The target is a DUF2623 family protein from Burkholderiaceae.

Target sequence: MGVQLICGRQTPFDLGFEHGAEAEEDPSALEFCSRVHEYQLGFIVGRSFSEAVKRASHAAAAATAGALGSRFGVKLDDVLEAMRMTDEHEHIIRQAYAHSDART

Starting minibinder: MSKEDEEELKFYRRYLERLIQVYARLISSGLPTEEKLEKVLSKLKKVKKRIKEIGNSETAEEVIELFEEAIEYVEKKLEKAKKQ

Predicted structure:
């Protein structure tokens, strides 16, 4: 494994990823929006992977990422880049994002 | 193997890469708890089981080997944590 540990410090993305993967409940909107952008992306990615494992479906990860991104106001392009999924699942992210956004 | 199975395997490979990055930084910071290491280990084992359920392909075997290497790494760290 070619892991590079440049500073050895936990980044906001790492913290968000850990919290998202471990959380059983969504954070409040206030708590989530108070976090920096990198934390927010980490949370979305970690939660999405946890959902994929729980539901045995990588499509569930894509749907989760889109819905959380829209719900918490994270840019779609940033969610897509953080998830790094194939075009088929990228479409699912876009649809979930648009669907959740339309609720308002 | 099906196209959907191939895509799912690629997704789990990316998941592993992210887990390695995140937990390697936590370990180098010097404070991974026994509880956190056990949670990571459980997640790795669940994904490995899911990969085995997808099928027996060269791609699935390659991804399983990567997960087995990661599991061994985390198990060694967990053993060290229990000694302290």
């Amino acid at each position: 494994m070619g892991v590079q540990l440049i500073c050895g410090r936990q980044t906001p993305f790492d913290l968000g990823f850990e919290h998202g993967a471990e959380a059983e409940e969504d954070p409040s909107a206030l708590e989530f929006c108070s976090r920096v952008h990198e934390y927010q992306l980490g949370f979305i990615v970690g939660r999405s992977f946890s959902e994929a494992v729980k539901r045995a479906s990588h499509a569930a990860a894509a749907a989760t990422a889109g819905a959380l991104g829209s719900r918490f106001g994270v840019k779609l392009d940033d969610v897509l880049e953080a998830m790094r999924m194939t075009d088929e699942h990228e479409h699912i992210i876009r649809q979930a994002y648009a669907h959740s956004d339309a609720r308002t | 193997m099906s196209k959907e199975d191939e895509e799912e395997l690629k997704f789990y490979r990316r998941y592993l890469e992210r887990l390695i990055q995140v937990y390697a930084r936590l370990i180098s910071s010097g404070l991974p708890t026994e509880e956190k290491l056990e949670k990571v280990l459980s997640k790795l084992k669940k994904v490995k089981k899911r990969i085995k359920e997808i099928g027996n392909s060269e791609t699935a075997e390659e991804v399983i080997e990567l997960f087995e290497e990661a599991i061994e790494y985390v198990e060694k760290k967990l053993e060290k944590a229990k000694k302290q």

All structures and outcomes here are computed, so every statement about binding is a prediction and not a measurement.

The first step applies E8S to the starting design, which serves as the reference. The binder's Glu8, in helix 1, rests against target His58. The swap is predicted to be deleterious, and the variant cannot be placed on the target with confidence. Serine may be too short to reach the histidine ring.

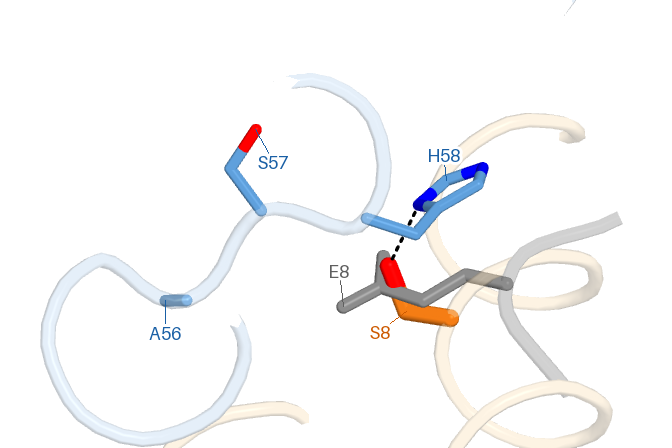
E8S beside target Ala56, Ser57 and His58, with the old side chain gray, the new one orange and target residues blue. The close-ups each come from a single predicted structure, whose polar contacts are dashed; the discussion ignores those that don't recur across predictions.

E7F replaces a neighboring binder glutamate that lies near the like charge of target Glu88. This too is predicted to be deleterious, with no reliable pose. Any relief of repulsion may be outweighed by putting a bulky aromatic ring in polar surroundings.

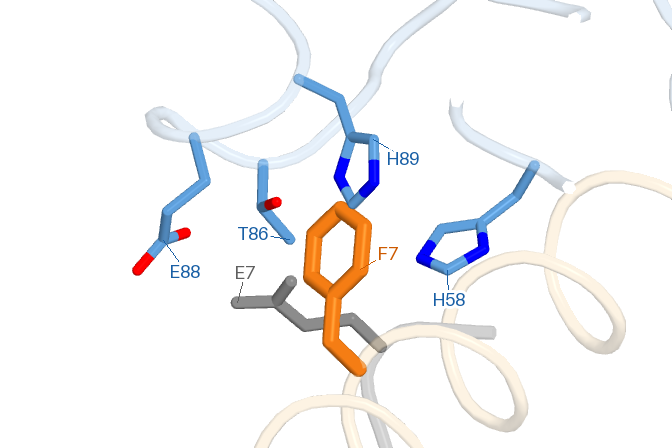
E7F laid onto the earlier design's pose, near target His58, Thr86, Glu88 and His89.

In the binder's loop, R25G removes an arginine that lies against target Asp14 and forms a salt bridge with it. The predicted effect is neutral, and the reference is unchanged. Gly25 only grazes target Gly8, and binder Arg18 loses contact with target Phe49. The salt bridge seems dispensable, perhaps because exposed ion pairs gain little over solvation by water.

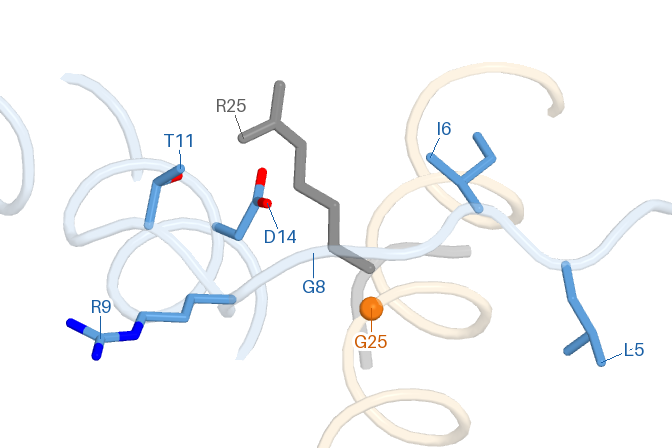
R25G with target Leu5, Gly8, Arg9 and Asp14.

L26P alters the next loop residue, a leucine that touches target Gln10. The swap is predicted to be strongly beneficial and becomes the reference. Pro26 sits against target Leu5 and Cys7. Binder Val22 gains contact with target Glu18, while binder Tyr23 and Arg25 form hydrogen bonds to target Glu22 and the Arg9 backbone, respectively. Some packing by binder Arg18, Lys43 and Val47 is lost. Proline restricts the backbone, and it may hold the end of helix 1 in a shape that suits the target.

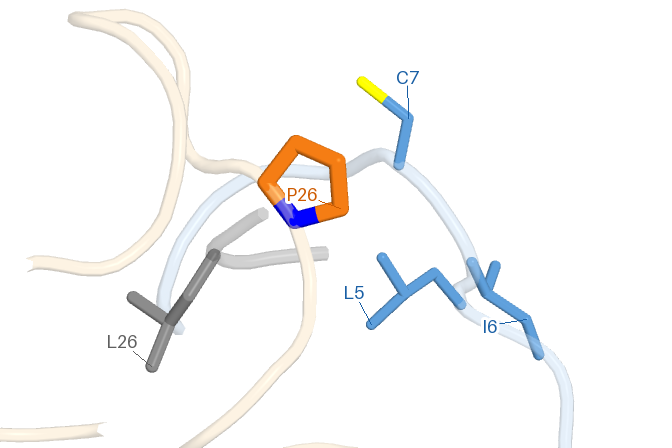
L26P with the old binder laid onto the new pose, beside target Leu5, Ile6 and Cys7.

The next step, A24E, concerns a binder alanine at the end of helix 1 that brushes target Leu5. A strongly deleterious effect is predicted, and no dependable pose emerges. A longer, charged side chain probably fits poorly beside this hydrophobic stretch of the target.

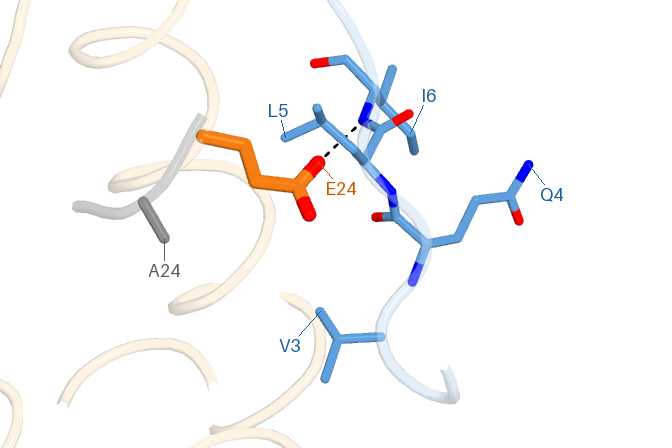
A24E near target Val3, Gln4, Leu5 and Ile6.

On binder helix 2, K39R exchanges a lysine that lies along target Glu22. The swap is predicted to be neutral and is not kept. Arg39 makes the same contact, while binder Glu7 comes near the like charge of target Glu88. Both side chains are long and positive, which probably makes them interchangeable beside a glutamate.

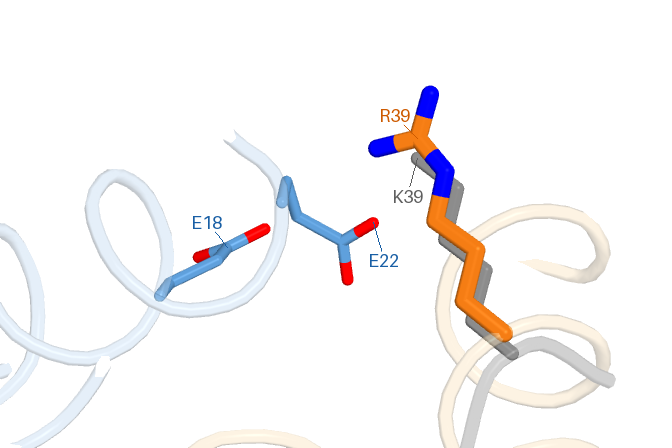
K39R with target Glu18 and Glu22.

K39P puts proline in place of the same lysine opposite target Glu22. Here the prediction is strongly deleterious, and the binder's placement becomes uncertain. Proline lacks both the reach and the charge, and with no backbone NH it is likely to disturb helix 2.

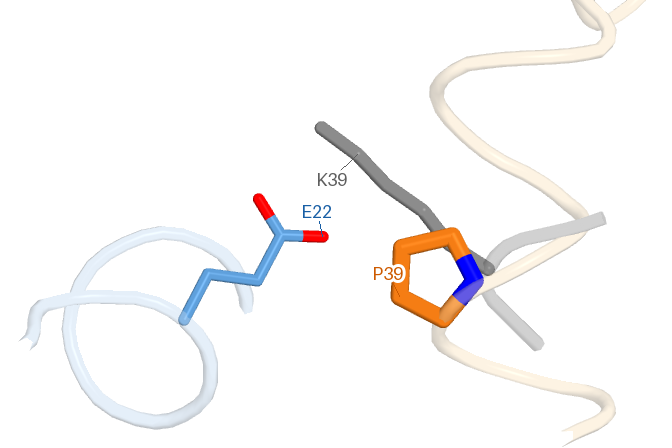
K39P opposite target Glu22.

Y15F removes the hydroxyl from a tyrosine in binder helix 1 that contacts target Phe17, Phe49 and Val53. It is predicted to be beneficial, so the reference now carries L26P/Y15F. Phe15 keeps both aromatic partners and trades Val53 for Val45. Binder Leu19 and Val47 gain contact with target Phe49, and binder Lys46 with target Val53. Meanwhile binder Phe11 leaves Phe49, and binder Arg25 loses its hold on target Ile6 and Arg9. A plain ring likely settles better into this nonpolar patch, where a hydroxyl is costly to bury.

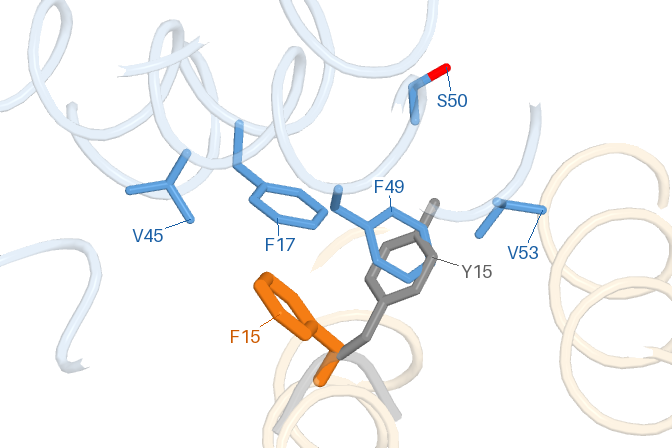
Y15F among target Phe17, Val45, Phe49, Ser50 and Val53.

K43I changes a helix 2 lysine that, in the current reference, forms a salt bridge with target Glu22. The step is predicted to be deleterious. Ile43 reaches target Phe49, but the added hydrophobic contact apparently does not repay the lost charge pairing.

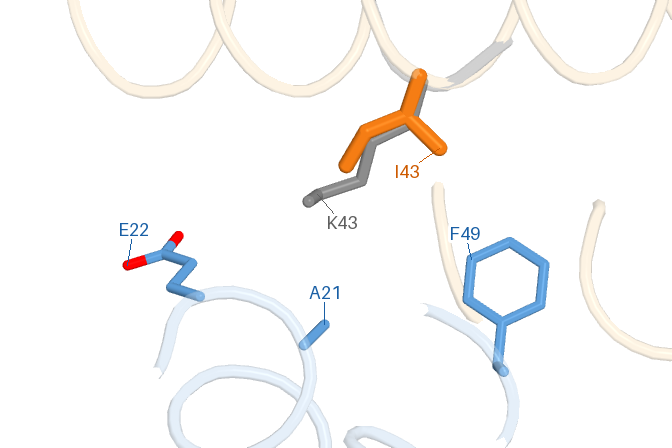
K43I with target Ala21, Glu22 and Phe49.

Binder Val22, in helix 1, nestles against target Asp14, Phe17 and Glu18, and V22S makes it smaller and polar. The result is predicted to be strongly deleterious. Ser22 retains only Phe17. Although binder Lys36 gains packing against target Glu18, binder Gln21 and Tyr23 lose their hydrogen bonds to target Asp14 and Glu22, and binder Leu19 leaves target Phe49. The close fit of valine seems to support the contacts around it.

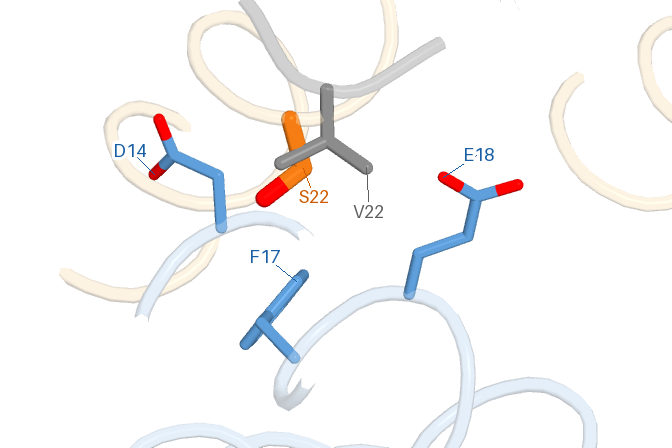
V22S against target Asp14, Phe17 and Glu18.

P26A returns to the binder loop, where the proline now only skims target Gly8. The swap is predicted to be strongly deleterious. The pose shifts, leaving Ala26 in marginal contact with target Gln10. The binder gains contacts with target Val3 and Leu5, and its Arg25 takes over from Arg18 in pairing with target Asp14. Binder Leu19 parts from target Phe49, and binder Glu7 from target Thr86. Since both leucine and alanine fare much worse than proline, backbone shape probably matters more here than direct contact.

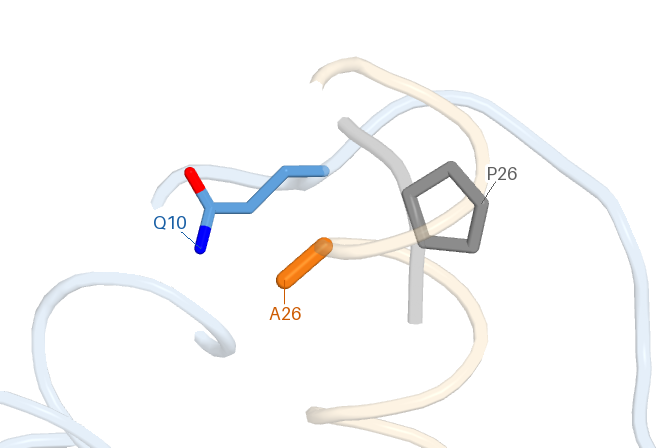
P26A with the old binder laid onto the new pose, near target Gln10.

Further along the loop, S28N replaces a binder serine at the fringe of target Gly8 and Arg9. The prediction is neutral, and the reference stands. Asn28 touches the same residues just as lightly, suggesting that either small polar side chain will do.

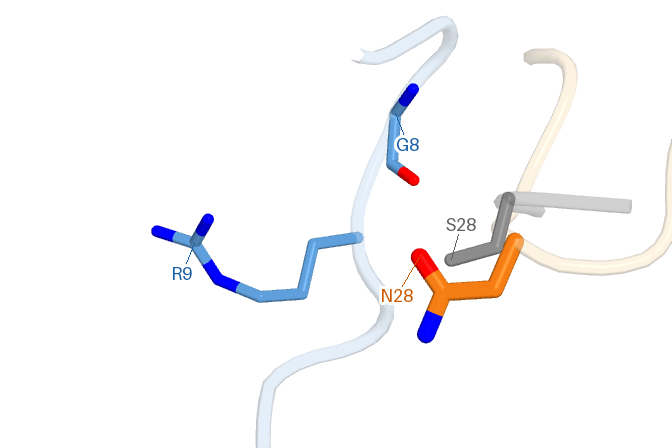
S28N near target Gly8 and Arg9.

R14E reverses the charge of an arginine in binder helix 1 that hydrogen-bonds to the backbone of target Met83 and Arg84 and lies against the latter. This is predicted to be deleterious. Glu14 scarcely reaches Arg84, and binder Arg18 gives up its salt bridge to target Asp14 and ends up near the positive charge of Arg84. Pairing glutamate with a target arginine looks attractive, but the original partners are probably backbone carbonyls, to which a carboxylate cannot donate hydrogen bonds.

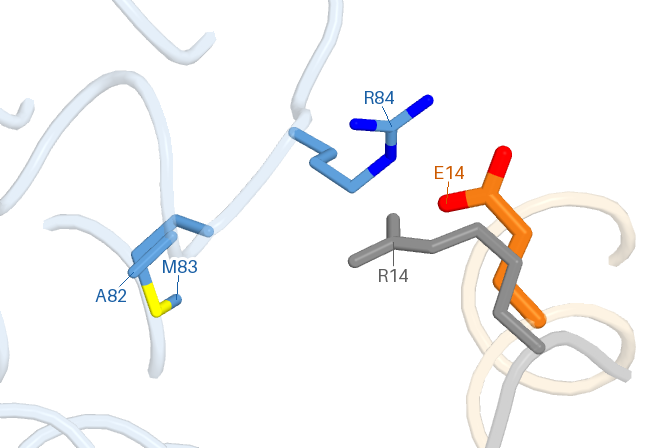
R14E beside target Ala82, Met83 and Arg84.

V22I adds a methylene group to the binder valine seated on target Asp14, Phe17 and Glu18. The swap is predicted to be strongly deleterious and yields no trustworthy pose. Taken with the serine result, this suggests a snug site that needs filling but has no spare room.

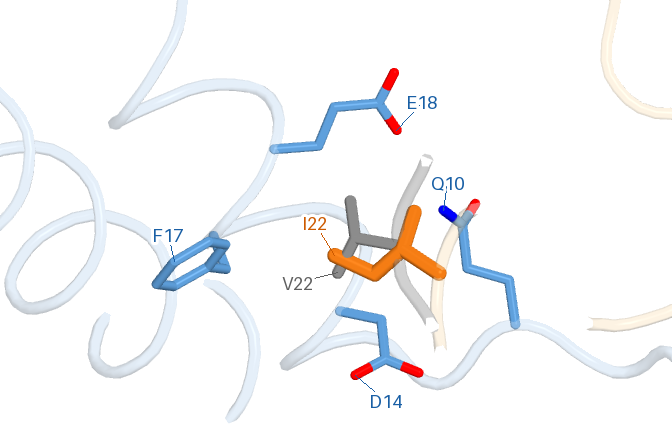
V22I with target Gln10, Asp14, Phe17 and Glu18.

R25G is now tried in the L26P/Y15F reference, where binder Arg25 has no persistent target partner. Once again it is predicted to be neutral, and it is not carried forward. Gly25 likewise makes no lasting contact, so this side chain appears to contribute little in either setting.

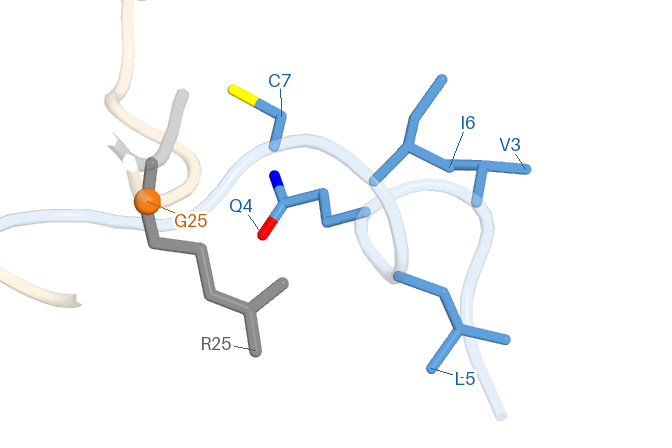
R25G near target Val3, Leu5, Ile6 and Cys7.

K39H places a histidine where binder Lys39 meets target Glu22. The predicted effect is strongly deleterious. His39 still touches Glu22, but binder Lys43 loses its salt bridge to that residue. Histidine is shorter and mostly uncharged at neutral pH, so the variants at this position together point to a need for a long, flexible cation.

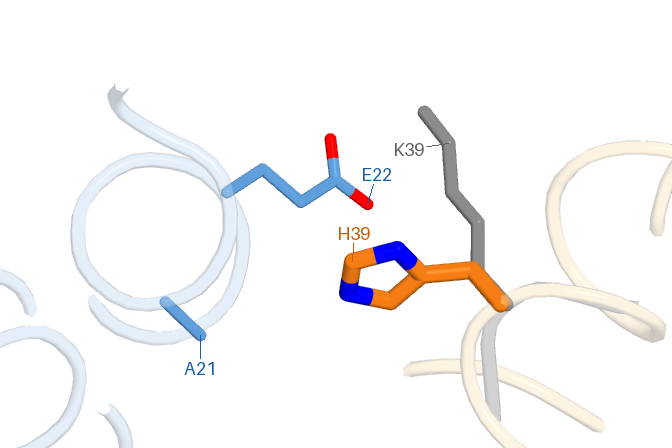
K39H with target Ala21 and Glu22.

R50K exchanges an arginine in binder helix 2 that rests on target Ala56 and hydrogen-bonds to its backbone. The step is predicted to be strongly deleterious. Lys50 still touches Ala56, but it also contacts target Val53 and moves its hydrogen bond to that residue's backbone. The reach and flat shape of the guanidinium group may matter, though these modest changes do not fully explain so large a loss.

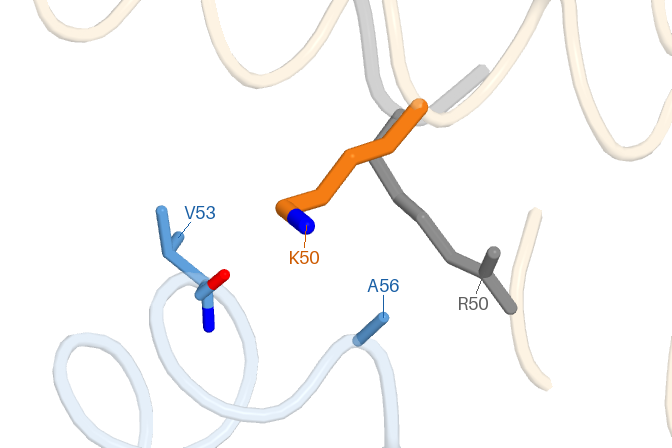
R50K beside target Val53 and Ala56.

The best design overall is L26P/Y15F, which has a confidently modelled interface and is predicted to bind far better than the starting design.

Final sequence: MSKEDEEELKFYRRFLERLIQVYARPISSGLPTEEKLEKVLSKLKKVKKRIKEIGNSETAEEVIELFEEAIEYVEKKLEKAKKQ

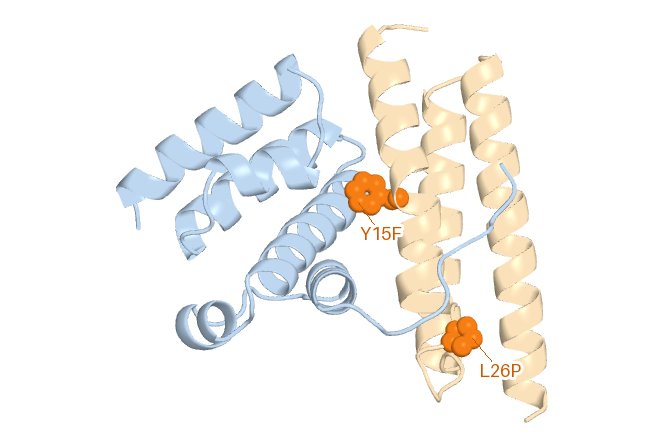
The final complex, with the target pale blue, the binder pale orange and the side chains that differ from the start as orange spheres.

The predictions favor a binder that covers the target's hydrophobic face with nonpolar side chains. Binder Phe15, Leu19 and Val47 gather around target Phe49, with the first two also touching Phe17, and phenylalanine is preferred to tyrosine at position 15. Binder Phe11 extends the patch toward target Ala52, His58, Ala61 and Met85. Position 22 favors valine over both serine and isoleucine, and position 26 favors proline, probably for its backbone shape.

Around this core, the predictions favor positive side chains facing the target's acidic residues: binder Arg18 at Asp14, Lys36 at Glu18, and Lys43 with a lysine or arginine at position 39 beside Glu22. Binder Gln21 and Tyr23 add hydrogen bonds to the same acidic strip. Arginines at binder positions 14 and 50 are worth keeping for their bonds to the target backbone, as is Glu8 against target His58. Binder positions 25 and 28 tolerate the swaps tried. The changes to avoid are phenylalanine at 7, serine at 8, glutamate at 14 or 24, proline or histidine at 39, isoleucine at 43 and even the conservative lysine at 50.